Q: The target is a carrier domain-containing protein from Nocardioidaceae.

Target sequence: MDPRRVRQVAELVELVTGTPAGDVRPEHRFVDDLRVDSLSMIEVLEGFERRLGVRVPDAVTRELVHVGDLVDFLAHQERRTPGA

Starting minibinder: STLMRILFELLEEFAEEHPDDEEIAEIFEEYLEAESERAKRRLLREFFRIVKGSKSFVELIESKLGDDASEEEKYAYRLINRFLFPFPFARRR

Co-folded model of the target and the binder:
Amino acid sequence: MDPRRVRQVAELVELVTGTPAGDVRPEHRFVDDLRVDSLSMIEVLEGFERRLGVRVPDAVTRELVHVGDLVDFLAHQERRTPGA
Amino acid sequence: STLMRILFELLEEFAEEHPDDEEIAEIFEEYLEAESERAKRRLLREFFRIVKGSKSFVELIESKLGDDASEEEKYAYRLINRFLFPFPFARRR
Repeated sequence: MDPRRVRQVAELVELVTGTPAGDVRPEHRFVDDLRVDSLSMIEVLEGFERRLGVRVPDAVTRELVHVGDLVDFLAHQERRTPGA
Repeated sequence: STLMRILFELLEEFAEEHPDDEEIAEIFEEYLEAESERAKRRLLREFFRIVKGSKSFVELIESKLGDDASEEEKYAYRLINRFLFPFPFARRR
């Protein structure tokens, strides 16, 4: 997992929750570990689109449990663009 | 932010439509008196927690998705709509 992508997502979580980005890990669950409620999750997803230019589809949103899930989505978006 | 502005407008509209809801009225009054963005966000979080999943709020959101909003506002309404019901959070129990 690319540490740069983890940091990008962790910074969004910090902006929304106040949890320092250095304390946010891919294995952390948004609700159980970071106490992200529904409003905070909406803020994270809006910020994700504004900063990274990618809207998160409803199907992906429904499967988000861990910070790493959002990091993985970002990684998959980057791989879809450059065909070989 | 566009999201925070929309949530305030929803709080204001919901309070007007439900004048008998004392809990919402108190949140709206406290929001107007709040002096920090942190306090305002906390109050909007409490509002959303109370109304999330209620029939009245779901109907309000559906009316907003109908159309007069800008594309940026529509995205914010779609995000709000995605979280009206427990879904990934409820699955983990």

A: All structures and effects on binding here are computed, reflecting a prediction model's judgment of the interface rather than measurements.

Q: What do the binder swaps R41N, Y75E and F89V do?

A: R41 hydrogen-bonds to the target's V16 backbone and pairs with its E43. Y75 rests against target E49 and R55, and F89 against target V31. The candidate ranks far lower than the start, which remains the template. No reliable pose emerges, so the cause is unclear.

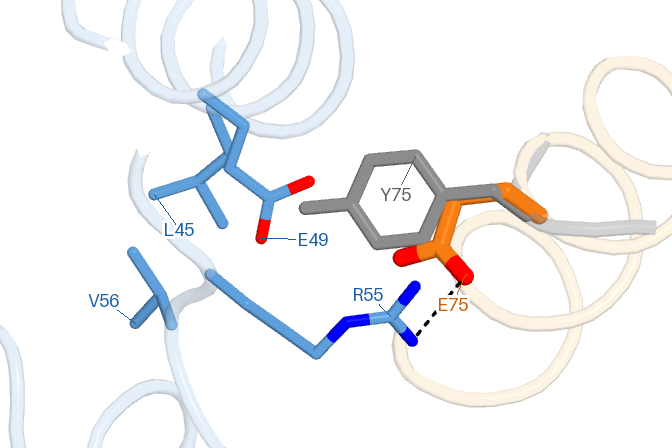
Y75E beside target E49 and R55, with the old side chain gray, the new orange and target residues blue. Throughout, dashed lines are the polar contacts of just the one model drawn; the description keeps to bonds found in a majority of the models.

Q: What about R82I with P86R?

A: R82 forms a salt bridge with target D58 and touches T61, while P86 has no steady partner. This pair ranks far higher and becomes the template. I82 lies against target D58, T61 and R62, and R86 grazes that same R62. A branched hydrophobic side chain may suit this patch, though neither swap is isolated.

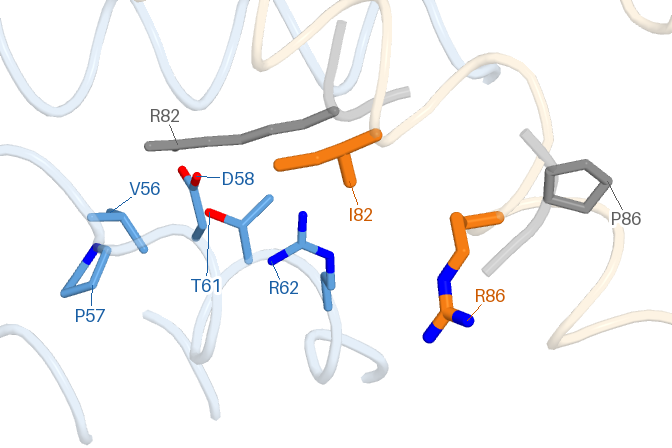
R82I and P86R near target D58, T61 and R62.

Q: And Y75M with R78Q?

A: Y75 leans on target R55, and R78 pairs with target D58. The result ranks far lower. M75 contacts target E49 and R55, but Q78 only skims D58. Losing the charge pair, the aromatic ring or both probably matters.

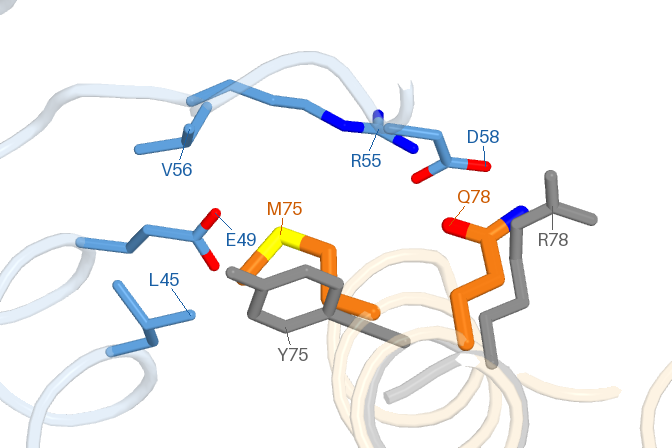
Y75M and R78Q near target E49, R55 and D58.

Q: How do L7E and E71K fare?

A: L7 brushes target L39, and E71 brushes target R55. They rank far lower. E7 sits close to the target's E43 and K71 to its R55, suggesting repulsion between like charges at both sites.

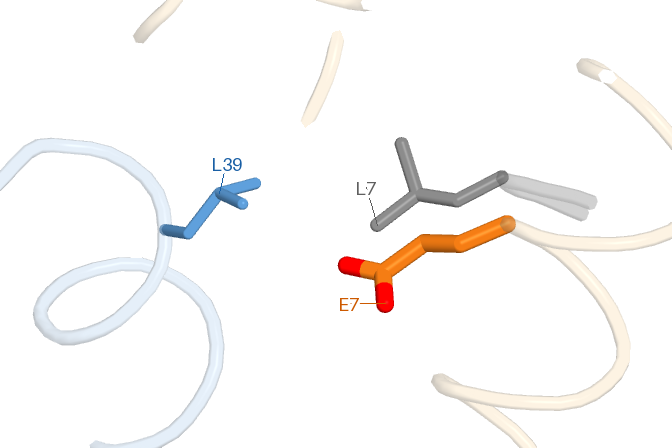
L7E beside target L39.

Q: What happens with L79M and R91H?

A: L79 nestles against target I42 and L45, and R91 pairs with target D32. This candidate ranks lower. M79 keeps target I42 but trades L45 for D58 and T61, while H91 loses the salt bridge. Either loss could contribute.

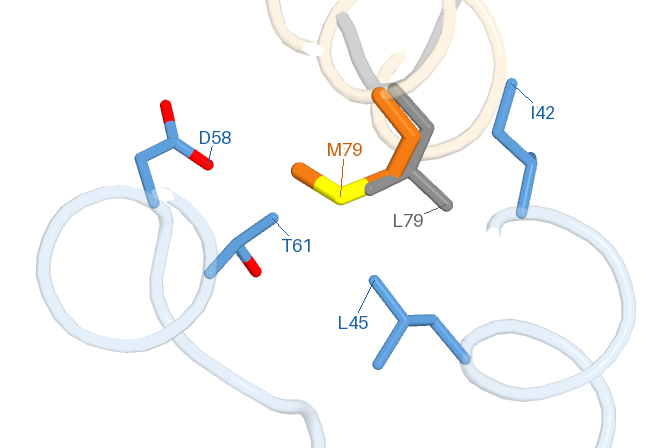
L79M among target I42, L45, D58 and T61.

Q: What of R45F, R78Y and L79H?

A: R45 pairs with target D37, touches L39 and hydrogen-bonds to S40. R78 pairs with target D58, and L79 covers target I42 and L45. The trio ranks far lower, with no dependable placement. Removing two salt bridges while putting a polar ring on a hydrophobic patch is a plausible cause.

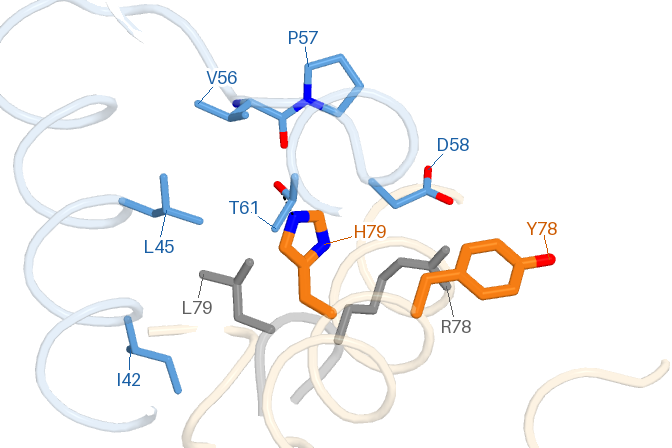
L79H and R78Y near target I42, L45 and D58.

Q: How about T2L, E71D and F87D?

A: T2 grazes target E46, E71 grazes target R55, and F87 rests on target V31 and M41. Together these rank higher, giving a new template. Neither L2 nor D87 holds a steady contact, but D71 forms a salt bridge with target R55, which may outweigh the lost packing.

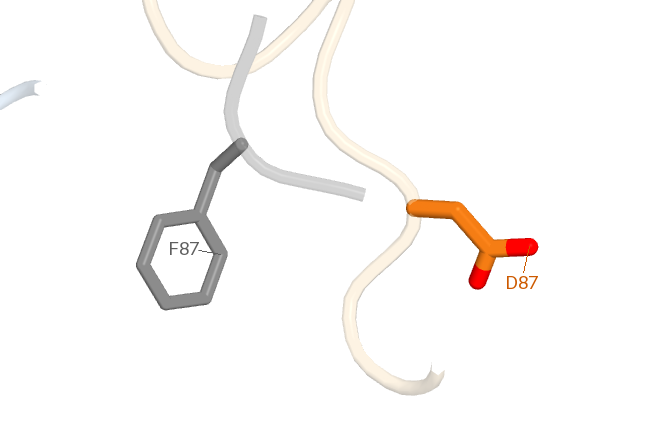
F87D, with the old binder laid onto the new pose and no target residue close enough to draw.

Q: What follows from S1Y, F48W and R91I?

A: S1 skims target E43, F48 sits against target S38 and L39, and R91 now lacks a steady partner. The candidate ranks far lower. W48 hydrogen-bonds to target S38 and touches L39 and I42, yet binder R86 loses its hydrogen bond to the target's R62 backbone. The larger ring may shift the binder, although the other swaps cloud that reading.

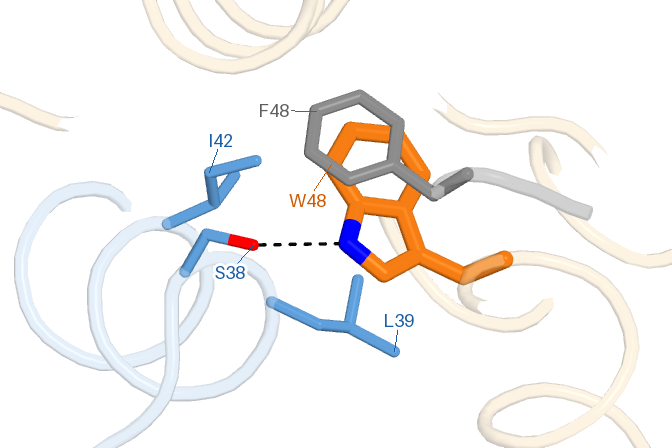
F48W beside target S38, L39 and I42.

Q: And R78K, L79F and F83H?

A: R78 pairs with target D58, L79 meets target I42 and L45, and F83 spans target S38, M41, I42, L45 and T61. This set ranks far lower and cannot be placed with confidence. Extra bulk at binder position 79 and polarity at 83 might spoil the hydrophobic fit.

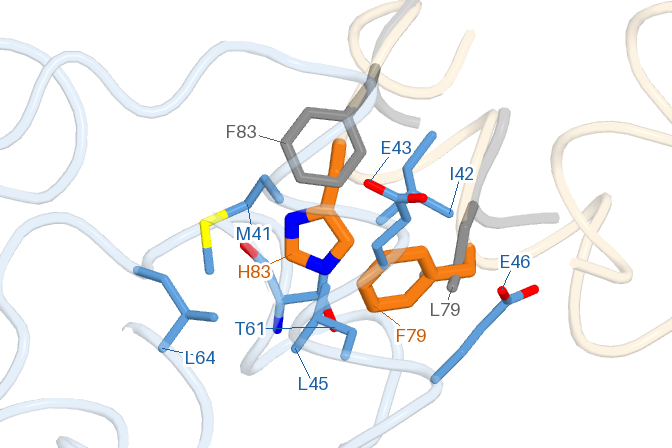
F83H and L79F, laid onto the template's pose, near target M41, I42 and L45.

Q: What do L7D, R41N and R45E bring?

A: L7 touches target L39, R41 engages target S40 and E43, and R45 engages target D37 and L39. They rank far lower, and no trustworthy pose appears. Two salt-bridging arginines are gone, and the added acids would likely repel this acidic stretch of the target.

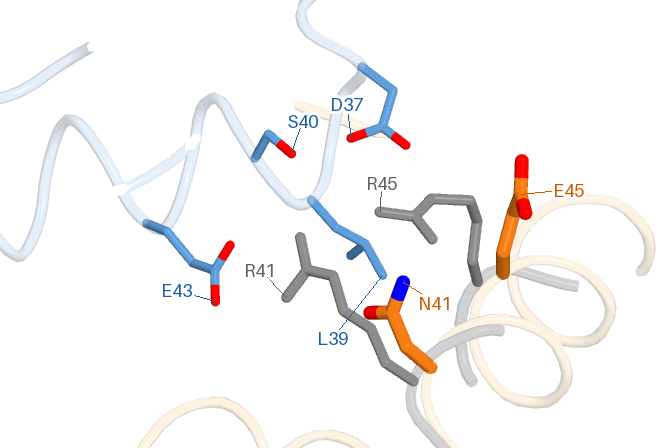
R45E and R41N, laid onto the template's pose, near target D37, S40 and E43.

Q: How does L44W with R78K compare?

A: L44 lightly touches target L39, and R78 pairs with target D58 near R55. It ranks lower. W44 still only brushes target L39, and K78 keeps the salt bridge. The cost may lie nearby, where binder L7 and F48 lose packing against target L39 and S38, respectively.

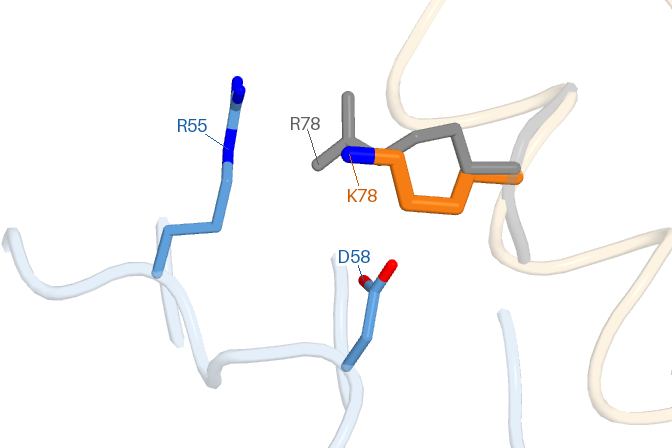
R78K beside target R55 and D58.

Q: What about L3R, R41Y and K52F?

A: L3 lies across target L39, I42 and E43, R41 bonds with target S40 and E43, and K52 grazes target S38. The combination ranks far lower. R3 moves to target E46 and pairs with E49, Y41 hydrogen-bonds to target E43, and F52 finds no steady partner. The new salt bridge apparently cannot replace the leucine's packing and the original charge pair.

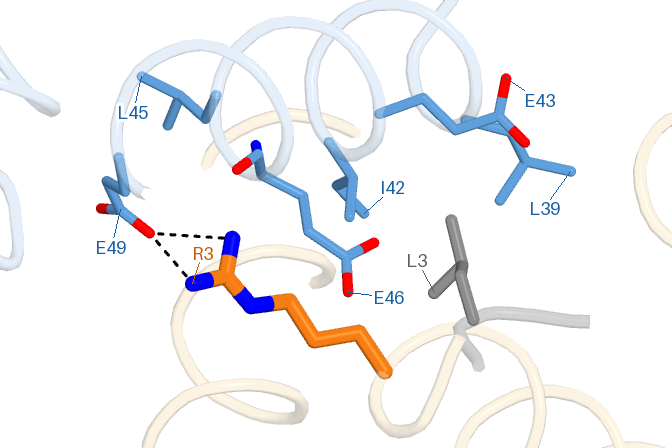
L3R near target L39, I42, E46 and E49.

Q: And F48H with F83Y?

A: F48 rests on target S38 and L39, and F83 fills the patch around target M41, I42 and L45. These swaps rank far lower. H48 has no lasting contact, whereas Y83 keeps the same neighbors. Binder R86 also lets go of target R62. Both sites may prefer a nonpolar ring, but their effects are not separated.

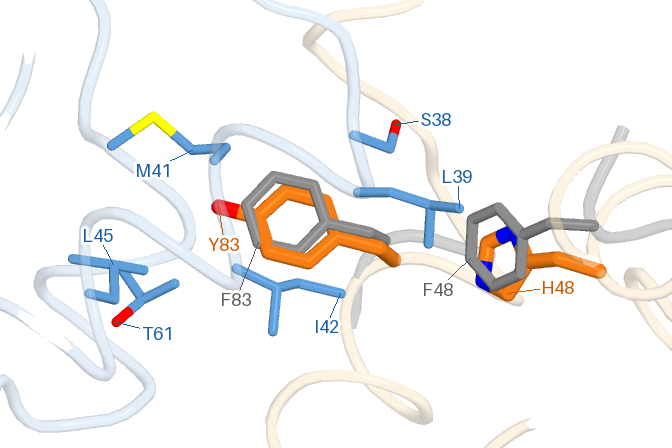
F83Y and F48H among target S38, L39, M41 and I42.

Q: What comes of I61V and L84S?

A: Neither original residue steadily touches the target. The candidate ranks higher and takes over as the template. The replacements make no steady contact either, though binder R45 gains a hydrogen bond to target S40 and binder F48 reaches target I42. The helices may settle differently, but the contacts offer no direct explanation.

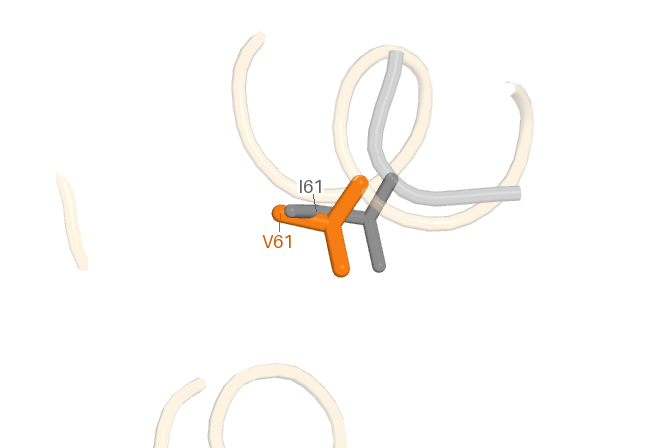
I61V, with no target residue close enough to draw.

Q: How do L44F, K52F and R92N turn out?

A: L44 now has no steady partner, K52 hydrogen-bonds to target S38, and R92 touches target V65. This trio ranks higher and is carried forward. F44 brushes target L39, F52 lies against target S38, and N92 has no lasting contact. Binder D87 now hydrogen-bonds to target S38, so a better fit around that serine may help.

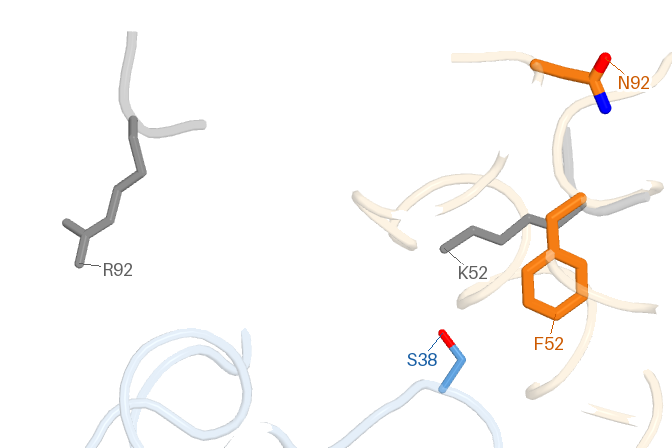
R92N and K52F with target S38, the old binder laid onto the new pose.

Q: What happens with E22P, R49F and L79K?

A: Only L79 has steady partners, target I42 and L45. The result ranks far lower. F49 reaches target D37 and L39. K79 pairs with target D58 and hydrogen-bonds to T61 and the V56 backbone, but leaves I42, while binder R41 loses its salt bridge to target E43. Burying a charge may cost more than the new bonds return, and proline could disturb the binder's second helix.

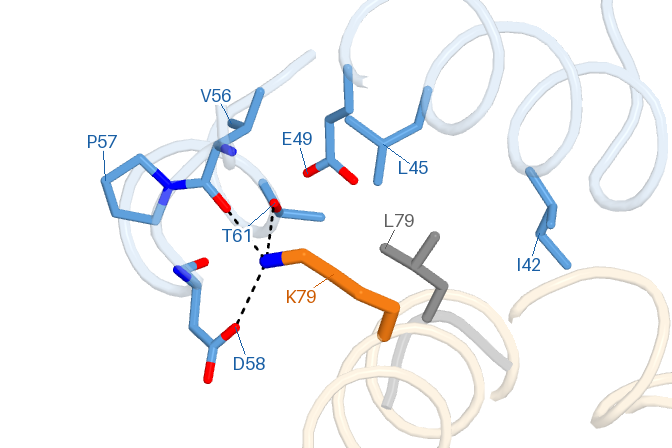
L79K among target I42, L45, V56, D58 and T61.

Q: Which design ranks highest overall?

A: The template carrying T2L, L44F, K52F, I61V, E71D, R82I, L84S, P86R, F87D and R92N. It ranks far higher than the start, with a confidently predicted interface.

Its sequence: SLLMRILFELLEEFAEEHPDDEEIAEIFEEYLEAESERAKRRLFREFFRIVFGSKSFVELVESKLGDDASDEEKYAYRLINIFSFRDPFARNR

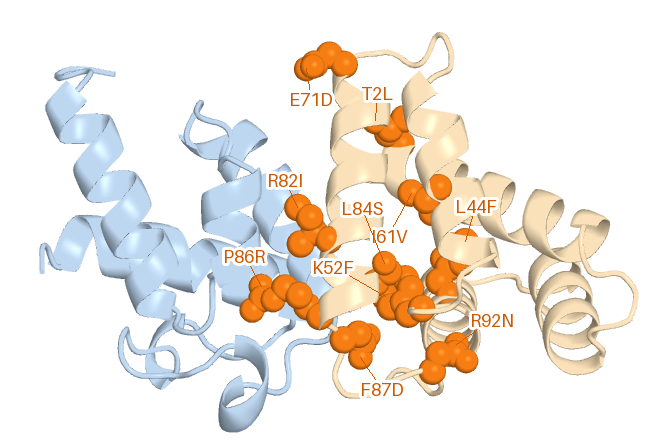
The whole final complex, with the target pale blue, the binder pale orange and changed side chains as orange spheres.

Q: What does this target want from a binder?

A: The predictions favor a hydrophobic center, with binder L3, F48, L79 and F83 covering target L39, M41, I42 and L45. Around it they favor complementary charges: binder R41, R45 and R78 meet target E43, D37 and D58, respectively, while binder D71 and E72 meet target R55.

They also favor binder I82 against target D58, T61 and R62, together with binder R86, which hydrogen-bonds to the target backbone at T61, R62 and L64. At target S38, binder F52 supplies packing and binder D87 a hydrogen bond.

The predictions disfavor removing the salt-bridging arginines, placing acids near target D37 and E43, and putting larger or more polar side chains in the hydrophobic center. Because every candidate combines swaps, these preferences for single positions remain inferences.